The starting design was a 120-residue nanobody (VHH) directed against a response regulator from a Bacteroidota bacterium. All structures and outcomes described here were computed, and none was tested experimentally.

Target sequence: MKIMIVDDNAGMREMIRDIACRTSDEVVECSDGGTAVTEFGRFRPDTVLMDIEMKGMDGFTAAGHITNIDPAARIIFVTSHNTSAFRTKAKLLHVTGFVCKDRLSDLLTLLERTPSSTPSSEEERS

Starting design: QVQLQESGGGLVQAGGSLRLSCAASGRTDGIRAMAWFRQTPGKEREFVAAIILRSGFTLYADSVKGRLTISRGNAKNTVSLQMNVLKPDDTAVYYCAAFEKIGDTRYLYWGQGTQVTVSS

Folding the sequences together gives this model.
């Protein structure tokens, strides 16, 4: 799968990559919304994991631009703030999903990635 | 496998402080992150804080931001939770968790928990 991770914090991108991505994935990371819009056209990811609150272009604005480029783009918001206003705005943009950073394991479900059967627990909640 | 041992829980008055510790032992090479969760009876286990061991990046639940601090300990694969300005609402069993990644397989290990009780 081709995955784009957009968050202005390098540590947060590392955590998202560790939880959500497999070694077979092709992953591009962006630190801001403007770069994400530019790289979307070049990279053509299968899924965009997008922070909302970023300096400069925010995630809602970036998602709007990406949807104009490709109306079928799969965008999952990954955010620290789970407000009803943010969820409502995400619904109006018809994005694929909305995940809180304190429940990052929900990304596995949205990426259609069932945890493997192992002798220990398969899911992390950070 | 991985075993987690919590310590530092107890009874404290509101406004007080506690320091929890957790050490991972066994086969620890693949541990990428460690975290604290808490649970009150009848409720789901709730995220408190996490740290990526390699980078030191930390993430906090909004309800504890500014009062609780997760940090790496001096020993390898050890974390602590400094708990300041404690409130009765912080009363819970605190669980240490470790996230291990081996290839594409993800494992989540839990400690036995340590009780924190904050009296009003």
């Amino acid at each position: 799968m081709k995955i784009m991770i957009v968050d202005d914090n390098a540590g947060m991108r590392e955590m998202i990559r560790d939880i959500a991505c497999r070694t077979s994935d092709e992953v591009v990371e962006c630190s801001d919304g403007g770069t994400a819009v530019t790289e979307f056209g070049r990279f053509r990811p299968d899924t965009v994991l997008m922070d909302i609150e970023m300096k400069g272009m925010d995630g809602f604005t970036a998602a709007g631009h990406i949807t104009n480029i490709d109306p079928a783009a799969r965008i999952i918001f990954v955010t620290s703030h789970n407000t009803s206003a943010f969820r409502t705005k995400a619904k109006l943009l018809h994005v694929t999903g909305f995940v809180c950073k304190d429940r990052l394991s929900d990304l596995l479900t949205l990426l259609e990635r069932t945890p493997s059967s192992t002798p220990s627990s398969e899911e992390e909640r950070s | 496998q991985v075993q987690l041992q919590e310590s530092g829980g107890g009874l404290v008055q509101a406004g007080g402080s506690l320091r929890l510790s957790c050490a991972a032992s066994g086969r620890t090479d693949g541990i990428r992150a460690m975290a604290w969760f808490r649970q009150t009876p009848g409720k789901e286990r709730e995220f408190v804080a996490a740290i990526i061991l390699r980078s030191g990046f930390t993430l906090y639940a909004d309800s504890v931001k500014g009062r609780l601090t997760i940090s790496r300990g001096n020993a390898k694969n050890t974390v602590s939770l400094q708990m300041n300005v404690l409130k009765p609402d912080d009363t819970a069993v605190y669980y240490c968790a470790a996230f291990e990644k081996i290839g594409d397989t993800r494992y989540l290990y839990w400690g036995q928990g340590t009780q924190v009780t904050v009296s009003s």

Residues were numbered sequentially along each chain, not by an antibody scheme. The binder's CDR2 lay against a target helix, with I52 on target E14 and M15, and F57 across target N9, G11, M12 and M15. Binder R54 formed a salt bridge and S55 a hydrogen bond with target E14, while R32 in CDR1 paired with target D18. In CDR3, F99, K101, D104 and R106 engaged the target between D18 and T23, where the helix gave way to a loop. Binder L59 and framework F47 rested on another target loop, at K101 and D102 respectively.

Each variant was made from, and compared with, the best design at that point, termed the parent sequence.

## Variant 1: L108E

Following L108E, predicted affinity decreased sharply. Binder L108, in CDR3, had only grazed target E124 and R125, yet with glutamate the binder could not be placed reliably. A new charge near target E124 may have been unwelcome, but such marginal contacts did not explain so large a loss.

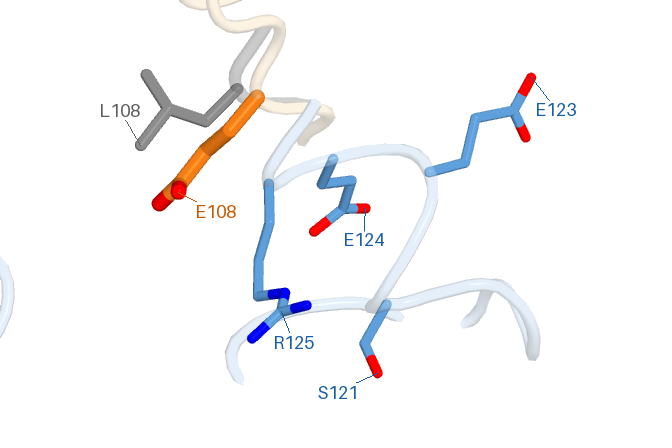
L108E is shown with the old side chain in gray, the new one in orange, and target S121, E123, E124 and R125 in blue. Here and below, any dashes link polar atoms that lie close in one sampled model; the text counts only contacts that most of the models share.

## Variant 2: L59Q and R106D

L59Q and R106D were evaluated together and predicted to be strongly unfavorable. Binder R106 had hydrogen-bonded to the target backbone at D18, I19 and C21, and L59 had leaned on target K101. No dependable binding mode remained. Aspartate lacks arginine's reach and hydrogen-bond donors, a plausible cost that could not be separated from the effect of L59Q.

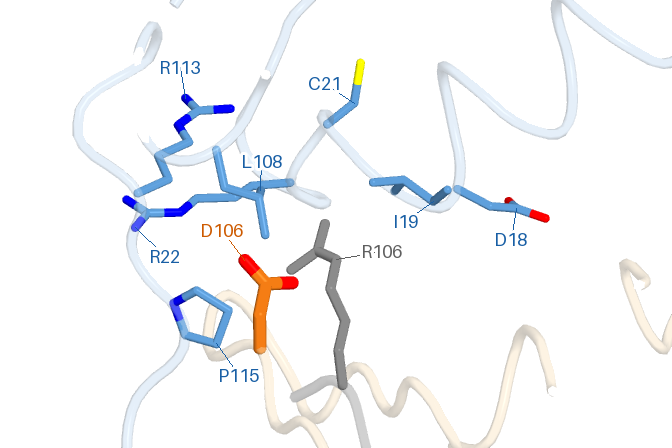
R106D is shown with target residues including D18, I19, C21 and R22.

## Variant 3: I52V and Y107D

With I52V and Y107D, the binder was predicted to bind much more tightly, and both edits entered the parent sequence. The smaller V52 kept the contacts with target E14 and M15, while CDR3 position 107 had no persistent target contact before or after. The binder shifted, bringing its R32 against target D18 and L59 against target M15, and its K101 bonded to the backbone of target R17. Binder D104 lost some contact with target T23, and R106 its bond to target D18. The benefit may have come from this reseating, and neither edit could be credited alone.

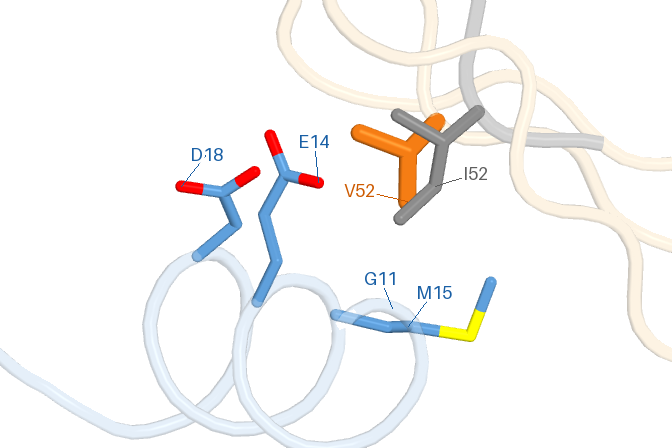
I52V is shown with target G11, E14, M15 and D18.

## Variant 4: F57H and F99Q

Binding was expected to be severely compromised by F57H with F99Q. Binder F57 had covered the start of the target helix, and F99 now lay on target I19. With both replaced, no convincing complex emerged, perhaps because these more polar side chains suited the largely nonpolar surface poorly.

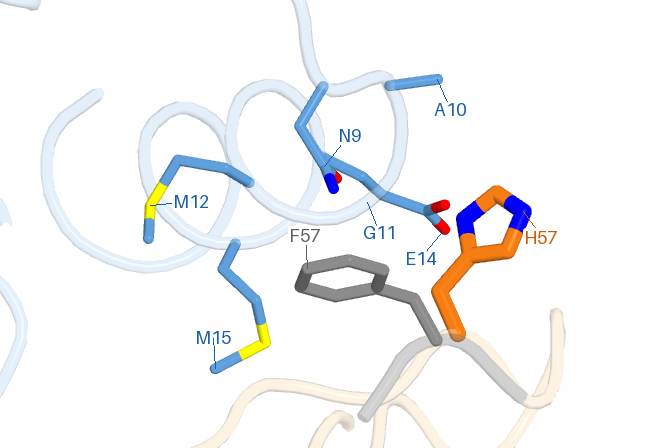
F57H is shown with target residues including N9, G11, M12 and M15.

## Variant 5: F57L

Modeling suggested that the binder lost much of its affinity upon F57L. Leucine still met target G11 and M12 but no longer reached N9 or M15. The binder moved, separating V52 and S55 from target E14, and CDR3 reverted to several of its starting contacts. Hydrophobicity alone thus seemed insufficient here. Because target G11 has no side chain, this stretch of helix may suit a broad, flat ring.

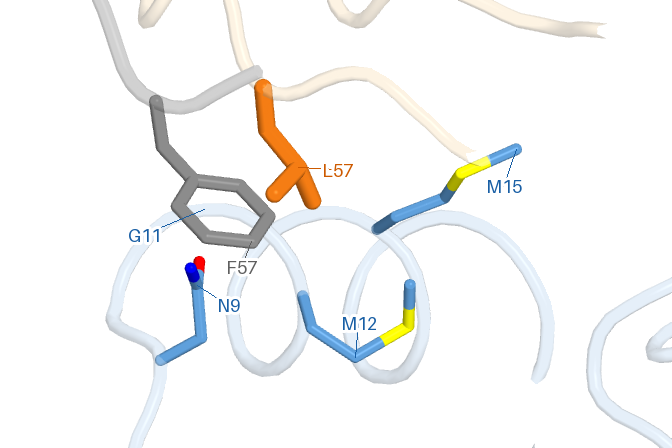
F57L is shown with target N9, G11, M12 and M15.

## Variant 6: R54S and F99L

The computed effect of R54S with F99L was highly unfavorable. Binder S54 made a hydrogen bond to target E14 in place of the salt bridge, and L99 scarcely reached target I19. In the altered pose, binder K101 gained a salt bridge with target D18 but lost its backbone bonds to target R17 and C21. Either the missing charge pair at E14 or the poorer packing could have contributed.

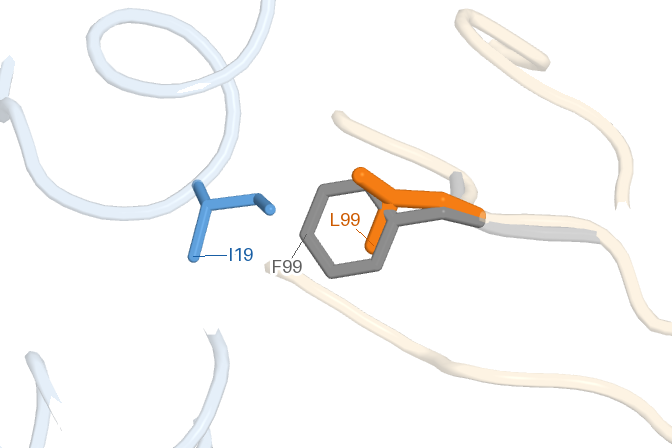
F99L is shown with target I19, the old binder superposed on the new pose.

## Variant 7: L59E

Predicted affinity decreased following L59E. Binder L59 had touched target M12, M15 and K101. Glutamate retained the methionine contacts but lost the lysine, despite their opposite charges. Elsewhere, a salt bridge formed between binder E44 and target R103, and one broke between binder R106 and target E112. Holding a carboxylate against nonpolar side chains probably carried a desolvation cost.

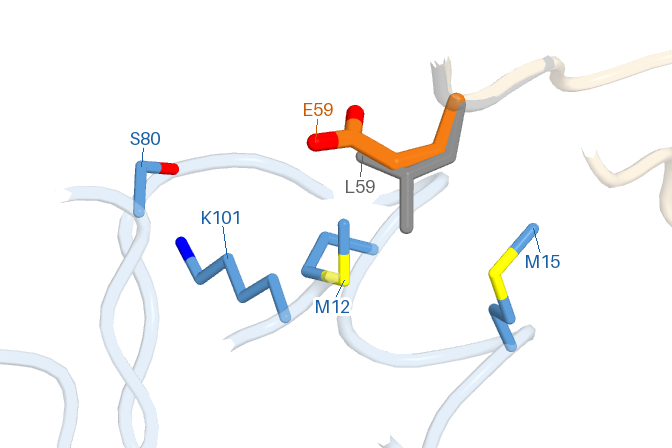
L59E is shown with target M12, M15, S80 and K101, the old binder superposed on the new pose.

## Variant 8: F57M and D104P

F57M with D104P was predicted to be very unfavorable for binding. Binder D104 had rested on target R22 and hydrogen-bonded to target T23 and S24, and the variant had no reliable placement. Proline removes the polar side chain and constrains the loop, while methionine lacks the ring that F57 had laid on the target helix. Either edit might have been responsible.

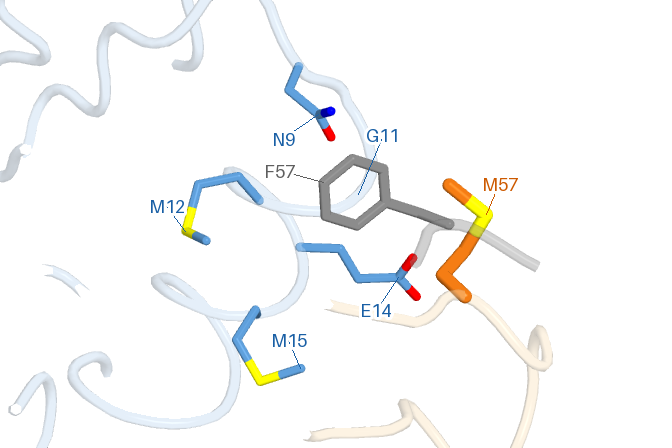
F57M is shown with target N9, G11, M12, E14 and M15.

## Variant 9: K101Q

The K101Q variant was predicted to bind more loosely than the parent sequence. Binder K101 had lain on target D18 and bonded to the backbone of target R17 and C21, whereas glutamine simply rested on target R22 as the binder shifted. Lysine's positive tip probably suited the exposed carbonyls near the helix end. New links from binder E44 to target R103 and binder D104 to target R22 apparently did not compensate.

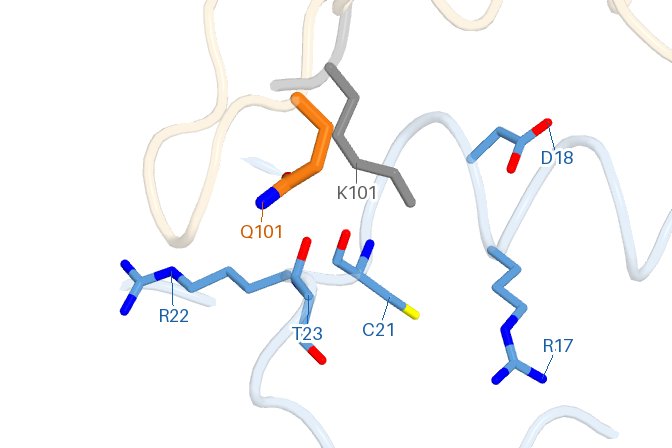
K101Q is shown with target R17, D18, C21, R22 and T23.

## Variant 10: F99M

F99M was expected to compromise binding. Methionine gave up the packing on target I19 and only brushed target D18 and R125. The pose changed, and although binder D104 regained contacts with target T23, binder G103 lost its backbone bond to that residue. As with leucine, a nonaromatic side chain appeared less able to cover target I19.

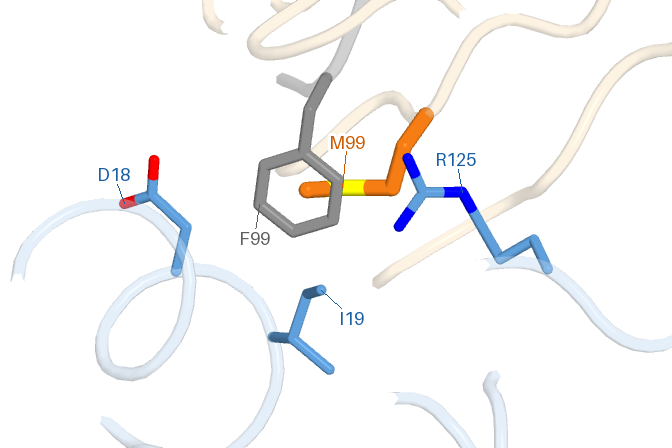
F99M is shown with target D18, I19 and R125.

## Variant 11: V52P

Modeling indicated a large loss of affinity upon V52P. Proline kept the contact with target M15 but not E14, and binder F57 also lost M15. New contacts from binder F99 to target L108 and binder K101 to target D18 did not offset this. Proline's restricted backbone and missing amide hydrogen may have distorted CDR2.

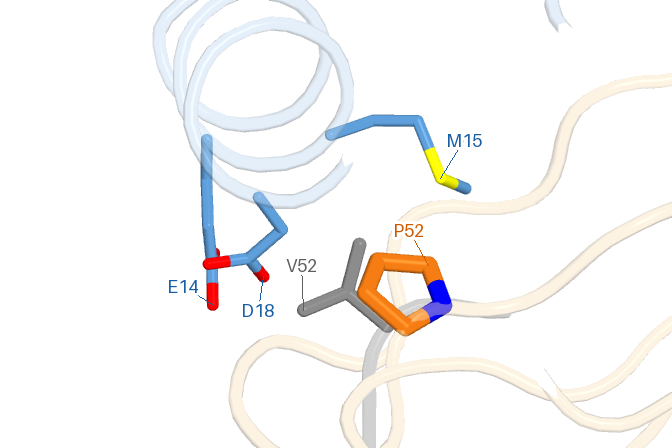
V52P is shown with target E14, M15 and D18.

## Variant 12: F99Y

The computed effect of F99Y was favorable, and it joined I52V and Y107D in the parent sequence. Tyrosine lay against target I19 as phenylalanine had, consistent with a preference for an aromatic ring. Its hydroxyl made no identified bond to the target, so the contacts left the gain unexplained.

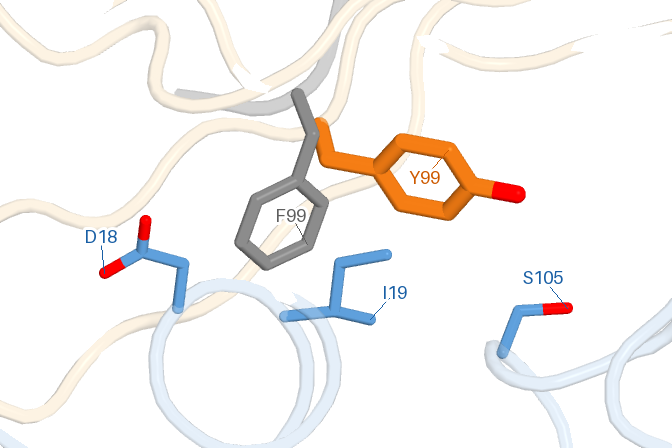
F99Y is shown with target D18, I19 and S105.

## Variant 13: F57V and L108V

Predicted affinity fell steeply following F57V and L108V, and no well-defined complex was obtained. Binder L108 had only skimmed target S105, whereas F57 had spanned target N9, G11, M12 and M15. Loss of the ring was a plausible cause given F57L, but position 108 had also been sensitive in variant 1.

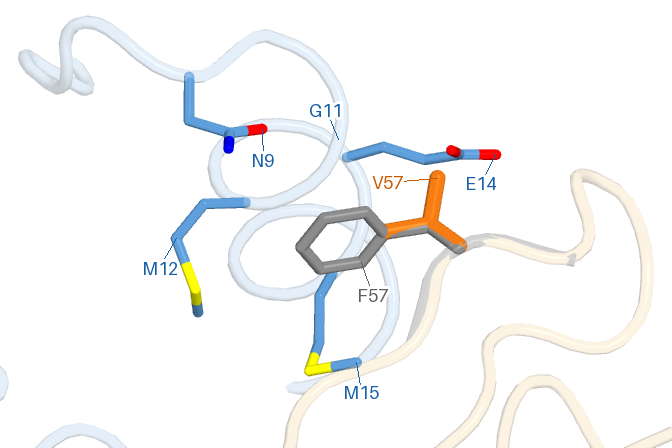
F57V is shown with target N9, G11, M12, E14 and M15, the variant superposed on the earlier design's pose.

## Variant 14: L59V

L59V was predicted to be strongly unfavorable for binding. Valine, like glutamate, kept target M12 and M15 but lost target K101. Since valine is also nonpolar, leucine's length and shape probably mattered for bridging the target helix and the neighboring loop.

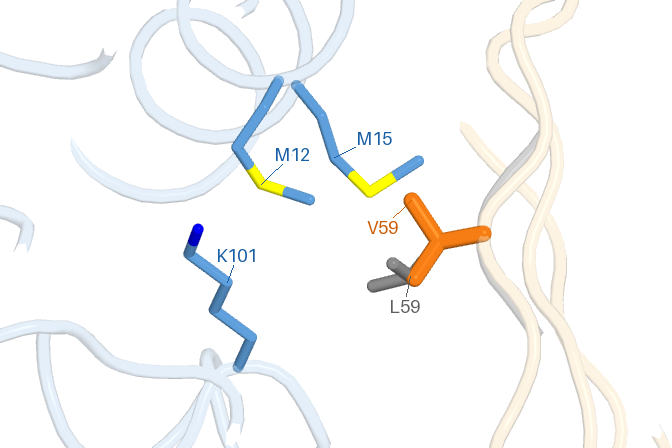
L59V is shown with target M12, M15 and K101.

## Variant 15: A33V

The A33V variant was predicted to bind more tightly than the parent sequence, and the edit was retained. Binder A33, in CDR1, had hardly reached target I19, whereas valine sat against both M15 and I19. Its added methyl groups probably filled spare room over these residues, which lie one helical turn apart.

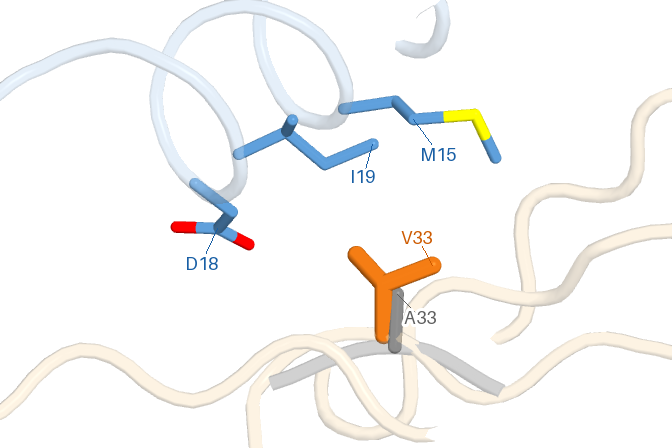
A33V is shown with target M15, D18 and I19.

## Final design and target preferences

The best design overall was variant 15, carrying A33V, I52V, F99Y and Y107D. It was predicted to bind far better than the starting design, with a confidently modeled interface.

Final sequence: QVQLQESGGGLVQAGGSLRLSCAASGRTDGIRVMAWFRQTPGKEREFVAAIVLRSGFTLYADSVKGRLTISRGNAKNTVSLQMNVLKPDDTAVYYCAAYEKIGDTRDLYWGQGTQVTVSS

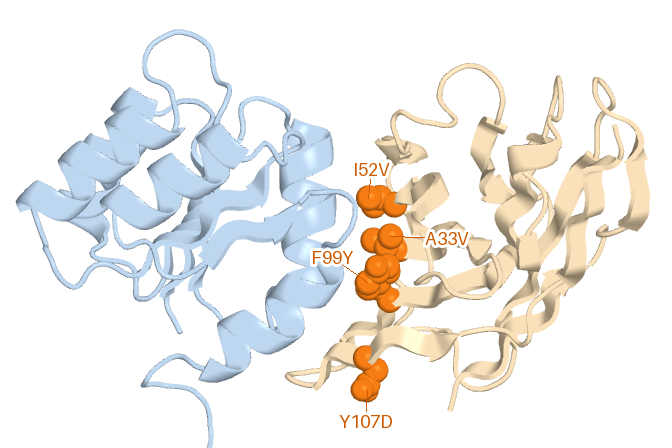
The final complex is shown with the target in pale blue, the binder in pale orange, and side chains differing from the start as orange spheres.

The predictions favored closely fitted nonpolar cover over target G11, M12, M15 and I19. On the binder, this meant phenylalanine at 57, leucine at 59, valine at 33 and an aromatic ring at 99, preferably tyrosine. Valine at 52 and aspartate at 107 were favored as a pair.

Around this patch, the favored design met target E14 with binder R54 and S55, and target D18 with binder R32. Binder K101, G103, D104 and R106 bonded to the target backbone at the helix end and following loop, while binder E44 and R106 paired with target R103 and E112 respectively. Of these polar positions, only 101 was edited alone, and lysine was preferred to glutamine.

The predictions argued against giving up the aromatic rings at binder positions 57 and 99, shortening or charging 59, and placing proline at 52 or glutamate at 108. R54S, D104P and R106D also warranted caution, although each was examined only alongside another edit.